Minibinder design against a BetI-type repressor protein from Petrachloros mirabilis

The target is a BetI-type transcriptional repressor C-terminal domain-containing protein from Petrachloros mirabilis, possibly represented here by a single domain.

Target sequence: MYCLRTEIGAPPEEIMQSERLQNAHSAGWAMLLTFLPLDPERQTLLRVWVAFLGYAIGRPELMAEHQRSAAELRSQLIAELEALQQEQQVRADIDPRVEANALLALVNGLGLDFLIQSQALSPVQQTQVVQRYVEGLK

The site is a mostly helical surface where aromatic and aliphatic side chains mix with polar and charged ones. The starting design is a helical minibinder of 79 residues.

Starting sequence: SRELRREAKRLLKEVTDLLEEAHEKGGIDPEIGFVLANRVRHLYWAAEAAGNNPEALRKIIKKLKKLREELREMLEASS

Predicted structure:
């Protein structure tokens, strides 16, 4: 079992690299996967959240609370990209703040597009789009 | 800890379904609905990030059970 089988029988260094690339424990990766409509539960949650978001956009007090919460999530993704860059797992010439925002915008766009055109990209394809972006940062 | 992950996922589904029901029935203040929807998304994220960590999963399960009770009370009050 090579890198994707690493939890079971791979050498320690391959397990470490696999966990970083496919790390479900990474808060940043978990955030990206959580916000994609990858299964019926996430699709339902996204639909409901977007419905309430439509009410909130025109109300600065509600958006301020969301923006504070979103900034916390954004800061986590930035910190993870900075750590990966320090470990030379991500290129030195990228700006973690720019790339974190681009990733969040990509995920938001995929989610909204699912609600509008749900057959355009499958859950596997949505994941592949995000994965390819992340791979491009290495 | 597989059992804790399964329980957390079951609770996430249950809470999400209750939130959807509250929205569809129109018995929830949209301001409250937005706050609760954000809270569910954060708990979903926390559960995915926790992986197999039993202490983290137990804390998430406790919060999910509390949120489930809050949603059930809101649905009952709106009937």
């Amino acid at each position: 079992m090579y890198c994707l089988r690493t939890e079971i029988g791979a050498p320690p260094e391959e397990i470490m690299q696999s966990e970083r690339l496919q790390n479900a424990h990474s808060a940043g990766w978990a955030m990206l996967l959580t916000f994609l409509p990858l299964d019926p539960e996430r699709q339902t949650l996204l639909r409901v959240w977007v419905a309430f978001l439509g009410y909130a956009i025109g109300r600065p007090e509600l958006m301020a609370e969301h923006q504070r919460s979103a900034a916390e999530l954004r800061s986590q993704l930035i910190a993870e990209l900075e750590a990966l860059q320090q470990e030379q797992q991500v290129r030195a010439d990228i700006d973690p703040r720019v790339e974190a925002n681009a990733l969040l915008a990509l995920v938001n766009g995929l989610g909204l597009d699912f609600l509008i055109q749900s057959q355009a990209l499958s859950p596997v394809q949505q994941t592949q789009v995000v994965q390819r972006y992340v791979e491009g940062l290495k | 800890s597989r059992e804790l992950r399964r329980e957390a996922k079951r609770l996430l589904k249950e809470v999400t379904d209750l939130l959807e029901e509250a929205h569809e029935k129109g018995g929830i203040d949209p301001e409250i609905g937005f706050v609760l929807a954000n809270r569910v998304r954060h708990l979903y994220w926390a559960a995915e990030a926790a992986g197999n960590n039993p202490e983290a999963l137990r804390k998430i399960i406790k919060k999910l059970k509390k949120l489930r009770e809050e949603l059930r009370e809101m649905l009952e009050a709106s009937s």

Binder helix 1 lies against target Thr44, Leu45, Arg47 and Val48, and the following loop meets target Phe52 and Tyr55. Helix 2 covers target Trp49 and Phe35 and reaches His66 and Leu73 on the same surface.

Nothing here is measured; all structures and binding effects are computational predictions. Each round compares one replacement in the binder with the working design, meaning the best design so far.

Round 1. Basically, p.Pro30Met leaves predicted binding where it is. The loop proline rests on target Tyr55, and the longer methionine reaches target Phe52 as well. The added contact brings no clear benefit, perhaps because a flexible side chain costs entropy to hold in place. Proline stays.

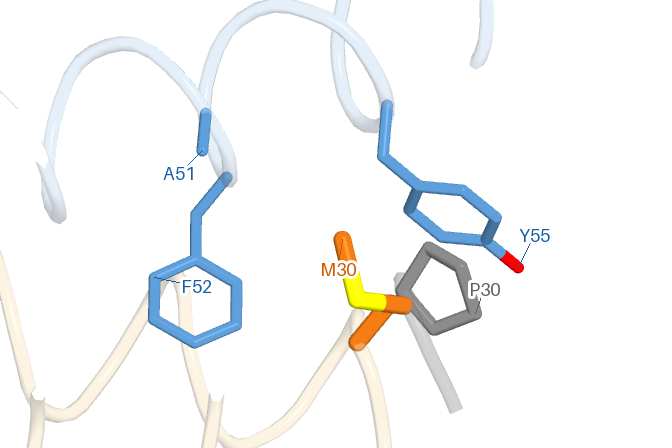
Binder p.Pro30Met beside target Ala51, Phe52 and Tyr55, with the old side chain in gray, the new one in orange and target residues in blue. Only one of the repeated predictions is pictured each time, with dashes for its possible hydrogen bonds; only those that persist from model to model count as bonds in the text.

Round 2. On the matter of p.Glu20Val, predicted binding suffers. In helix 1, glutamate lies against target Thr44 and Val48 and forms a salt bridge with target Arg47. Valine keeps the packing but has no charge to pair. The binder also shifts, and its Tyr44 loses contact with target Thr34 and Arg42. The missing salt bridge is a likely cause, and glutamate is retained.

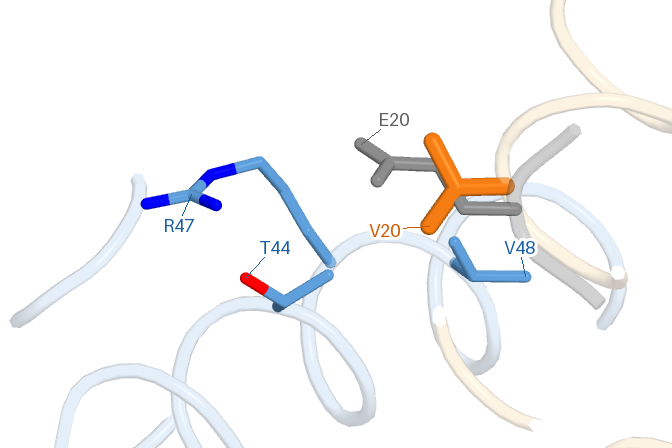
Binder p.Glu20Val with target Thr44, Arg47 and Val48.

Round 3. p.Glu20Asp vs. the working design: equivalent in predicted binding. Aspartate is shorter and the pose adjusts, yet it still touches target Thr44 and Val48 and pairs with target Arg47. Read alongside round 2, this suggests that negative charge matters more here than length. The working design keeps Glu20.

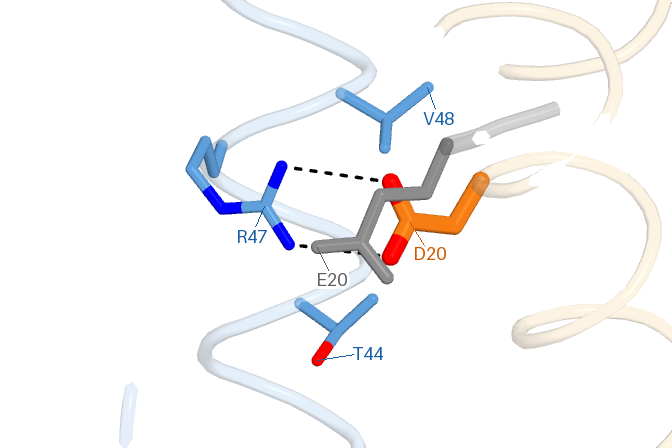
Binder p.Glu20Asp with target Thr44, Arg47 and Val48.

Round 4. Put simply, p.Lys13Pro is predicted to leave the binder sticking about as tightly as before. Both residues touch target Glu41 from helix 1. As the pose moves, binder Phe34 gains target Met63 and binder Glu48 gains target Thr34, while binder Tyr44 loses target Thr34 and Arg42. These changes may offset one another. Proline generally strains a helix, though no net penalty appears here. Lysine stays.

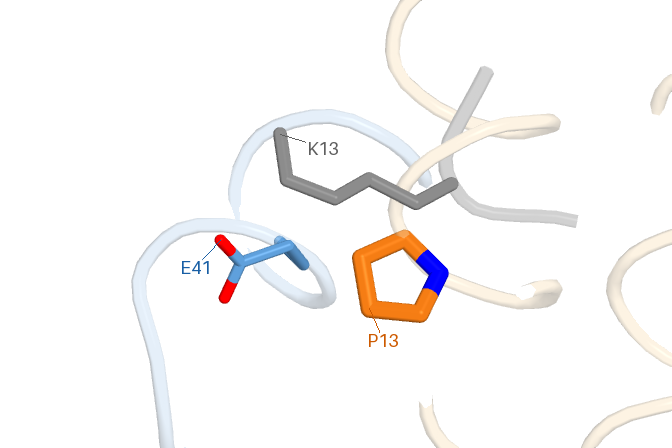
Binder p.Lys13Pro next to target Glu41.

Round 5. Variant p.Ala49Met on the binder; computed affinity roughly matched to the working design. This helix 2 alanine only grazes target Ala27 and Ala30, and methionine merely brushes target Gln76. A shift brings binder Trp45 against target Phe35, but the larger side chain itself seems to find no snug site. It is not carried forward.

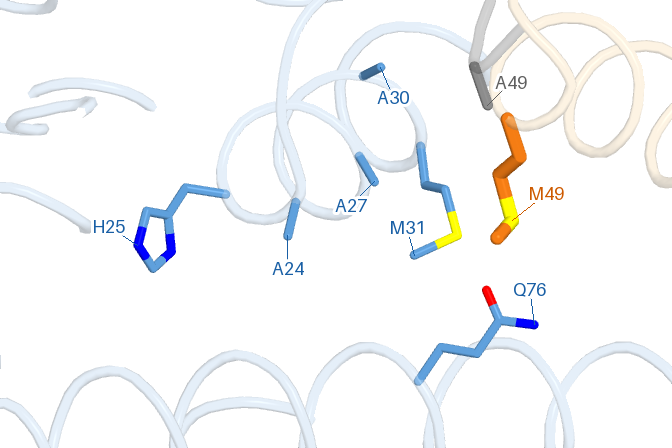
Binder p.Ala49Met near target Ala27, Ala30, Met31 and Gln76.

Round 6. Basically, p.His42Ala pushes predicted binding neither up nor down. From helix 2, histidine hydrogen-bonds to target Ser69 and leans on target Leu73. Alanine gives up both and, in an altered pose, just skims target Ile8. The histidine therefore appears to contribute little overall, although it stays in the working design.

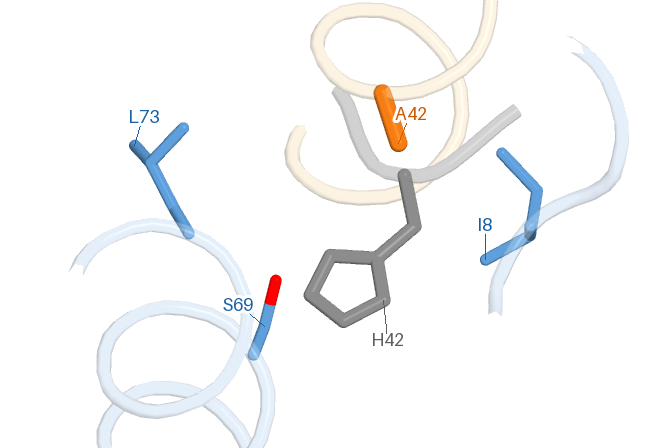
Binder p.His42Ala with target Ile8, Ser69 and Leu73.

Round 7. On the matter of p.His42Phe, predicted binding improves. Phenylalanine trades the histidine's hydrogen bond and its contact with target Leu73 for a seat among target Phe35, His66, Ser69 and Ala70. A larger, nonpolar ring plausibly fills this partly aromatic patch better, with less cost for shedding water.

The binder also resettles. Its Thr16, His23 and Asn38 gain contact with target Glu41, Val48 and His66, respectively, while its Glu20 and Tyr44 leave target Val48 and Thr34. Phe42 enters the working design.

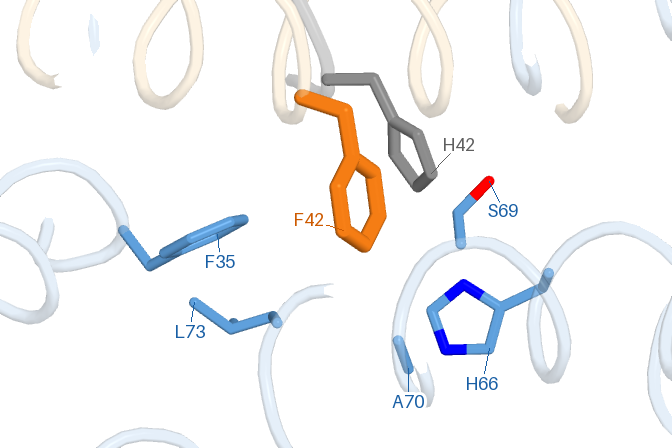
Binder p.His42Phe with target Phe35, His66, Ser69, Ala70 and Leu73, the earlier binder superimposed on the variant's pose.

Round 8. p.Ile60Val vs. the working design: about equal in modelled affinity. Neither side chain makes lasting contact with the target from helix 3. The pose moves, but trimming a carbon away from the contact surface seems to matter little. Isoleucine stays.

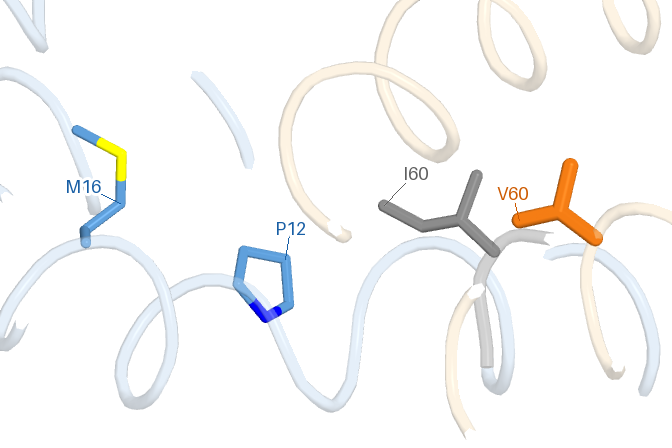
Binder p.Ile60Val with target Pro12 and Met16.

Round 9. Put simply, with p.Val40Ile the binder is expected to hold the target much as before. Either branched side chain meets target Leu45 from helix 2, so the extra carbon finds no new partner. The pose changes, and binder Glu31 slips off target Tyr55. Valine is retained.

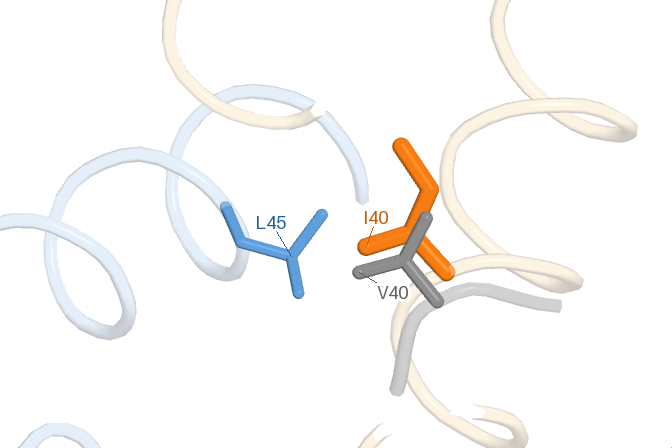
Binder p.Val40Ile against target Leu45.

Round 10. Variant p.Trp45Phe on the binder; predicted affinity level with the working design. In the current pose, this helix 2 tryptophan contacts target Met31, Phe35, Glu72, Leu73 and Gln76. Phenylalanine keeps the hydrophobic partners, drops the polar ones and adds target Met16. Elsewhere, binder Val35 gains target Ile8 and binder Phe42 loses target Ala70. A smaller aromatic ring appears sufficient, but Trp45 stays.

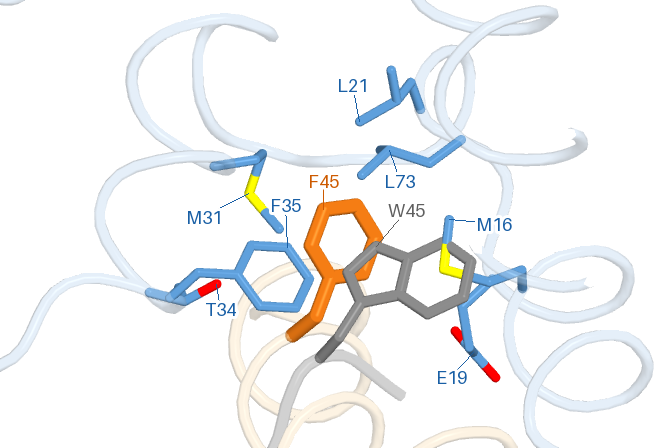
Binder p.Trp45Phe among target Met16, Met31, Phe35 and Leu73.

Round 11. Basically, p.Trp45Ile pushes predicted binding downward. Isoleucine also keeps target Met31, Phe35 and Leu73, and exchanges target Glu72 and Gln76 for Ala30 and Thr34. In the shifted pose, binder Glu48 moves from target Thr34 to Ala30, and binder Thr16 loses target Glu41. Since phenylalanine drops the same polar partners without penalty, shape is the likelier explanation: a flat ring may cover this surface better than a branched chain. Tryptophan is retained.

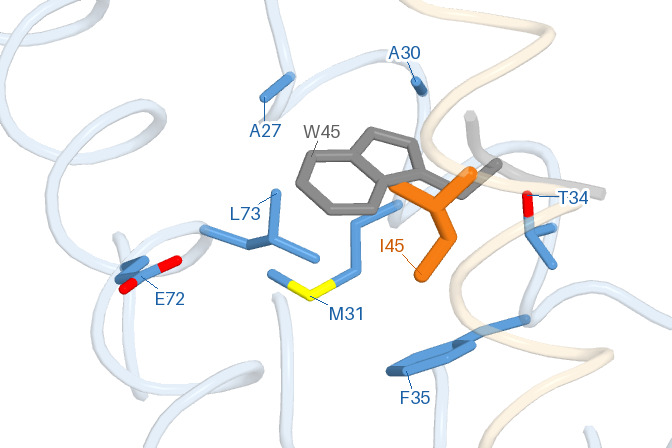
Binder p.Trp45Ile among target Ala30, Met31, Thr34, Phe35 and Leu73.

Round 12. On the matter of p.Val35Ile, computed binding is essentially unaffected. This helix 2 valine scarcely reaches target Leu62 and Glu65, whereas isoleucine settles against that leucine. Binder Glu31 meanwhile loses target Tyr55, which may cancel any benefit. Valine stays.

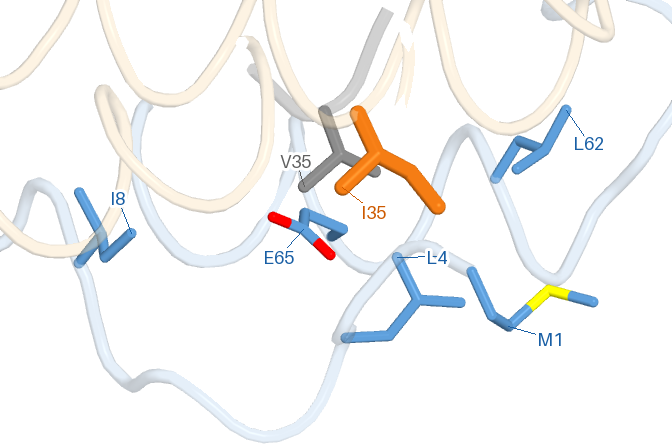
Binder p.Val35Ile near target Ile8, Leu62 and Glu65.

Round 13. p.Ala56Ile vs. the working design: equivalent, by prediction. Alanine in helix 3 has no persistent partner, while isoleucine reaches target Ile15. Binder Arg39 also gains hydrogen bonds to the backbone of target Thr6 and Ile8 and touches target Gly9, as binder Glu31 loses target Tyr55. The contacts do not explain why these additions yield so little. Alanine is kept.

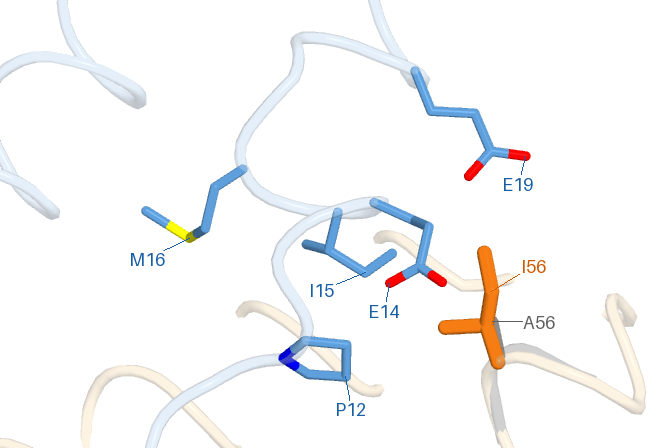
Binder p.Ala56Ile near target Pro12, Ile15 and Met16.

Round 14. Put simply, p.Phe34Met leaves the modelled grip on the target about the same. From helix 2, phenylalanine contacts target Trp49, Phe52, Leu53, Ala56, Leu62 and His66; methionine meets only target Phe52, Glu65 and His66. As the pose shifts, binder Glu20 regains target Val48, and binder Val35 picks up target Ile8 and Glu65. Binder Thr16, Pro30 and Glu31 lose target Glu41, Phe52 and Tyr55, respectively. The tie is hard to explain given so much lost packing. Phe34 stays.

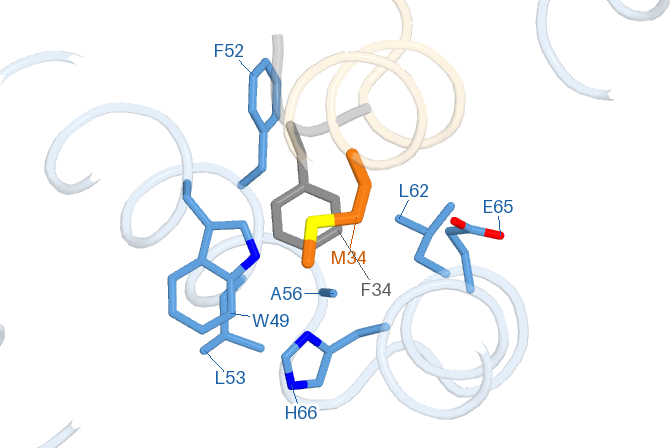
Binder p.Phe34Met among target Trp49, Phe52, Leu53, Leu62, Glu65 and His66.

Round 15. Variant p.Lys13Tyr on the binder; expected affinity comparable to the working design. Lysine now forms a salt bridge with target Glu41 as well as lying against it, and tyrosine keeps only the packing. Together with round 4, this suggests that the position adds little, perhaps because water competes for the charges. Lysine is retained.

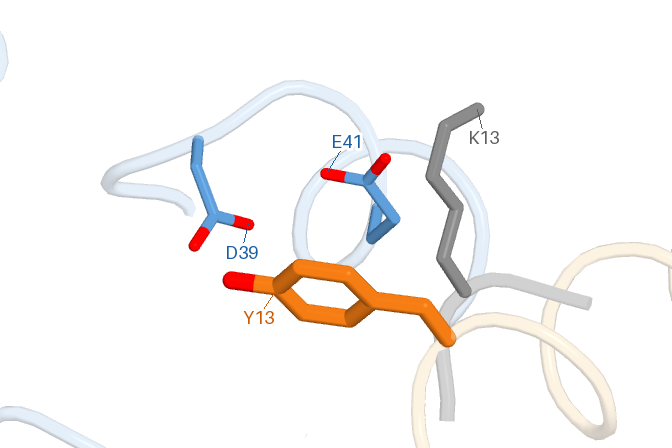
Binder p.Lys13Tyr beside target Asp39 and Glu41.

Round 16. Basically, p.Pro30Val pushes predicted binding upward. Proline at this stage touches target Phe52 and Tyr55, and valine only the tyrosine, so local contacts do not explain the gain. The pose shifts: binder Asn38 now presses on target Trp49, and binder Arg41 hydrogen-bonds to the backbone of target Phe35, while binder Glu31 and Phe34 leave target Leu62.

Valine may let the loop seat helix 2 more favorably. Methionine gives no gain in round 1, before binder Phe42 is present, so the benefit could depend on valine's compact shape, on that background, or on both. Val30 joins the working design.

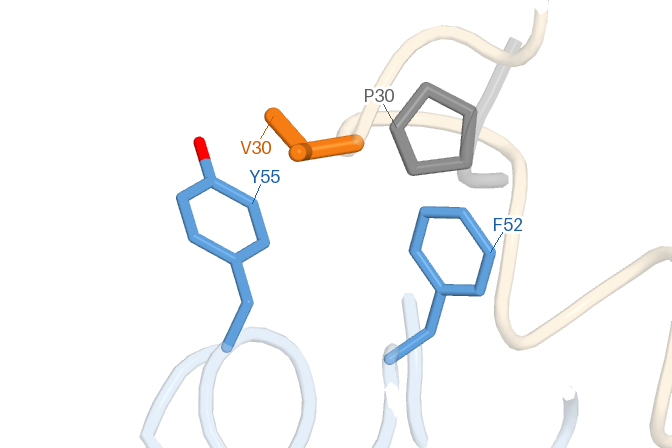
Binder p.Pro30Val beside target Phe52 and Tyr55.

Round 17. On the matter of p.Glu48Val, predicted binding hardly changes. Both side chains rest on target Thr34 from helix 2, and a shift lets binder Tyr44 hydrogen-bond to target Glu41. The glutamate's initial salt bridge with target Arg42 is already absent from the working design, which may be why its charge is dispensable. Glutamate stays.

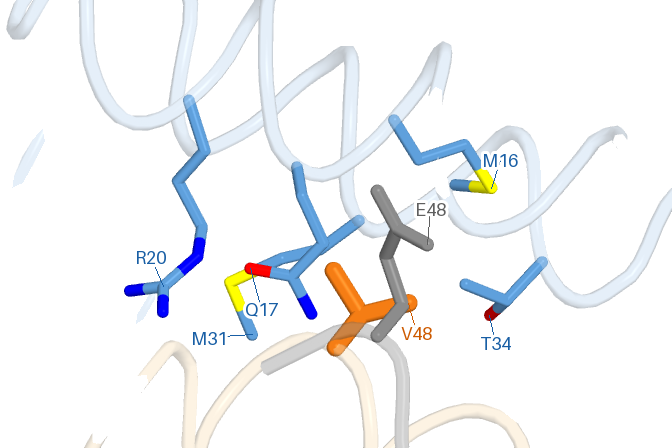
Binder p.Glu48Val near target Arg20, Met31 and Thr34.

Round 18. p.Phe42Leu vs. the working design: far weaker in predicted binding. Leucine leaves the ring's seat among target Phe35, His66, Ser69 and Ala70 and touches only target Leu73. In the altered pose, binder Thr16, Ala37 and Asn38 lose packing against target Glu41, Val48 and Trp49, respectively, although binder Glu20 and Glu31 recover target Val48 and Leu62. With histidine and alanine also trailing phenylalanine, the site seems to favor a side chain that is both aromatic and nonpolar. Phe42 is retained.

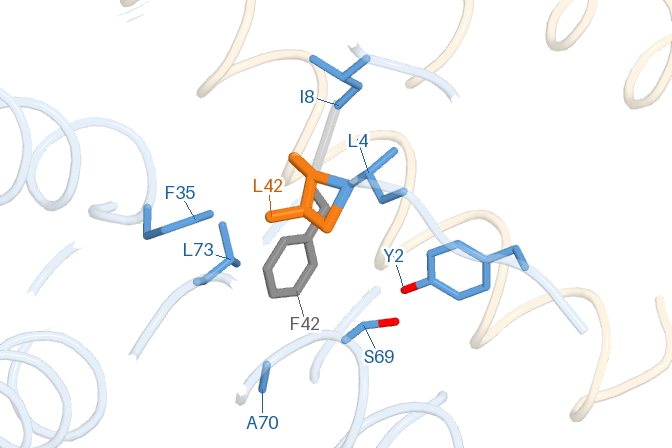
Binder p.Phe42Leu with target Phe35, Ser69, Ala70 and Leu73.

The best design overall carries p.His42Phe and p.Pro30Val. It is predicted to bind far better than the starting design, and its interface is modelled with confidence.

Final sequence: SRELRREAKRLLKEVTDLLEEAHEKGGIDVEIGFVLANRVRFLYWAAEAAGNNPEALRKIIKKLKKLREELREMLEASS

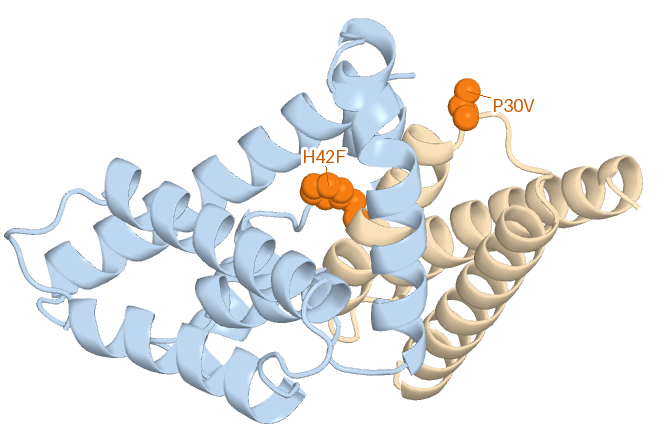
The whole final complex, with the target in pale blue, the binder in pale orange and the side chains from p.Pro30Val and p.His42Phe as orange spheres.

For this target, the predictions favor aromatic residues on binder helix 2: phenylalanine at position 42 against target Phe35, His66, Ser69 and Ala70, and tryptophan or phenylalanine at position 45 against target Met31, Phe35 and Leu73. They also favor glutamate or aspartate at binder position 20, paired with target Arg47, and, at least alongside binder Phe42, valine at loop position 30 next to target Tyr55.

In the final model, binder Asn38 hydrogen-bonds to target Trp49 and His66, binder Arg41 bonds to the backbone of target Phe35, and binder Arg39 pairs with target Glu65, though no round tests these positions. Binder Phe34 packs broadly around target Phe52 but can give way to methionine, and binder positions 13, 35, 40, 48, 49, 56 and 60 accept the replacements tried without clear gain. The predictions argue against valine at binder position 20, isoleucine at 45 and especially leucine at 42, where an aliphatic side chain appears to be a poor substitute for a paired charge or an aromatic ring.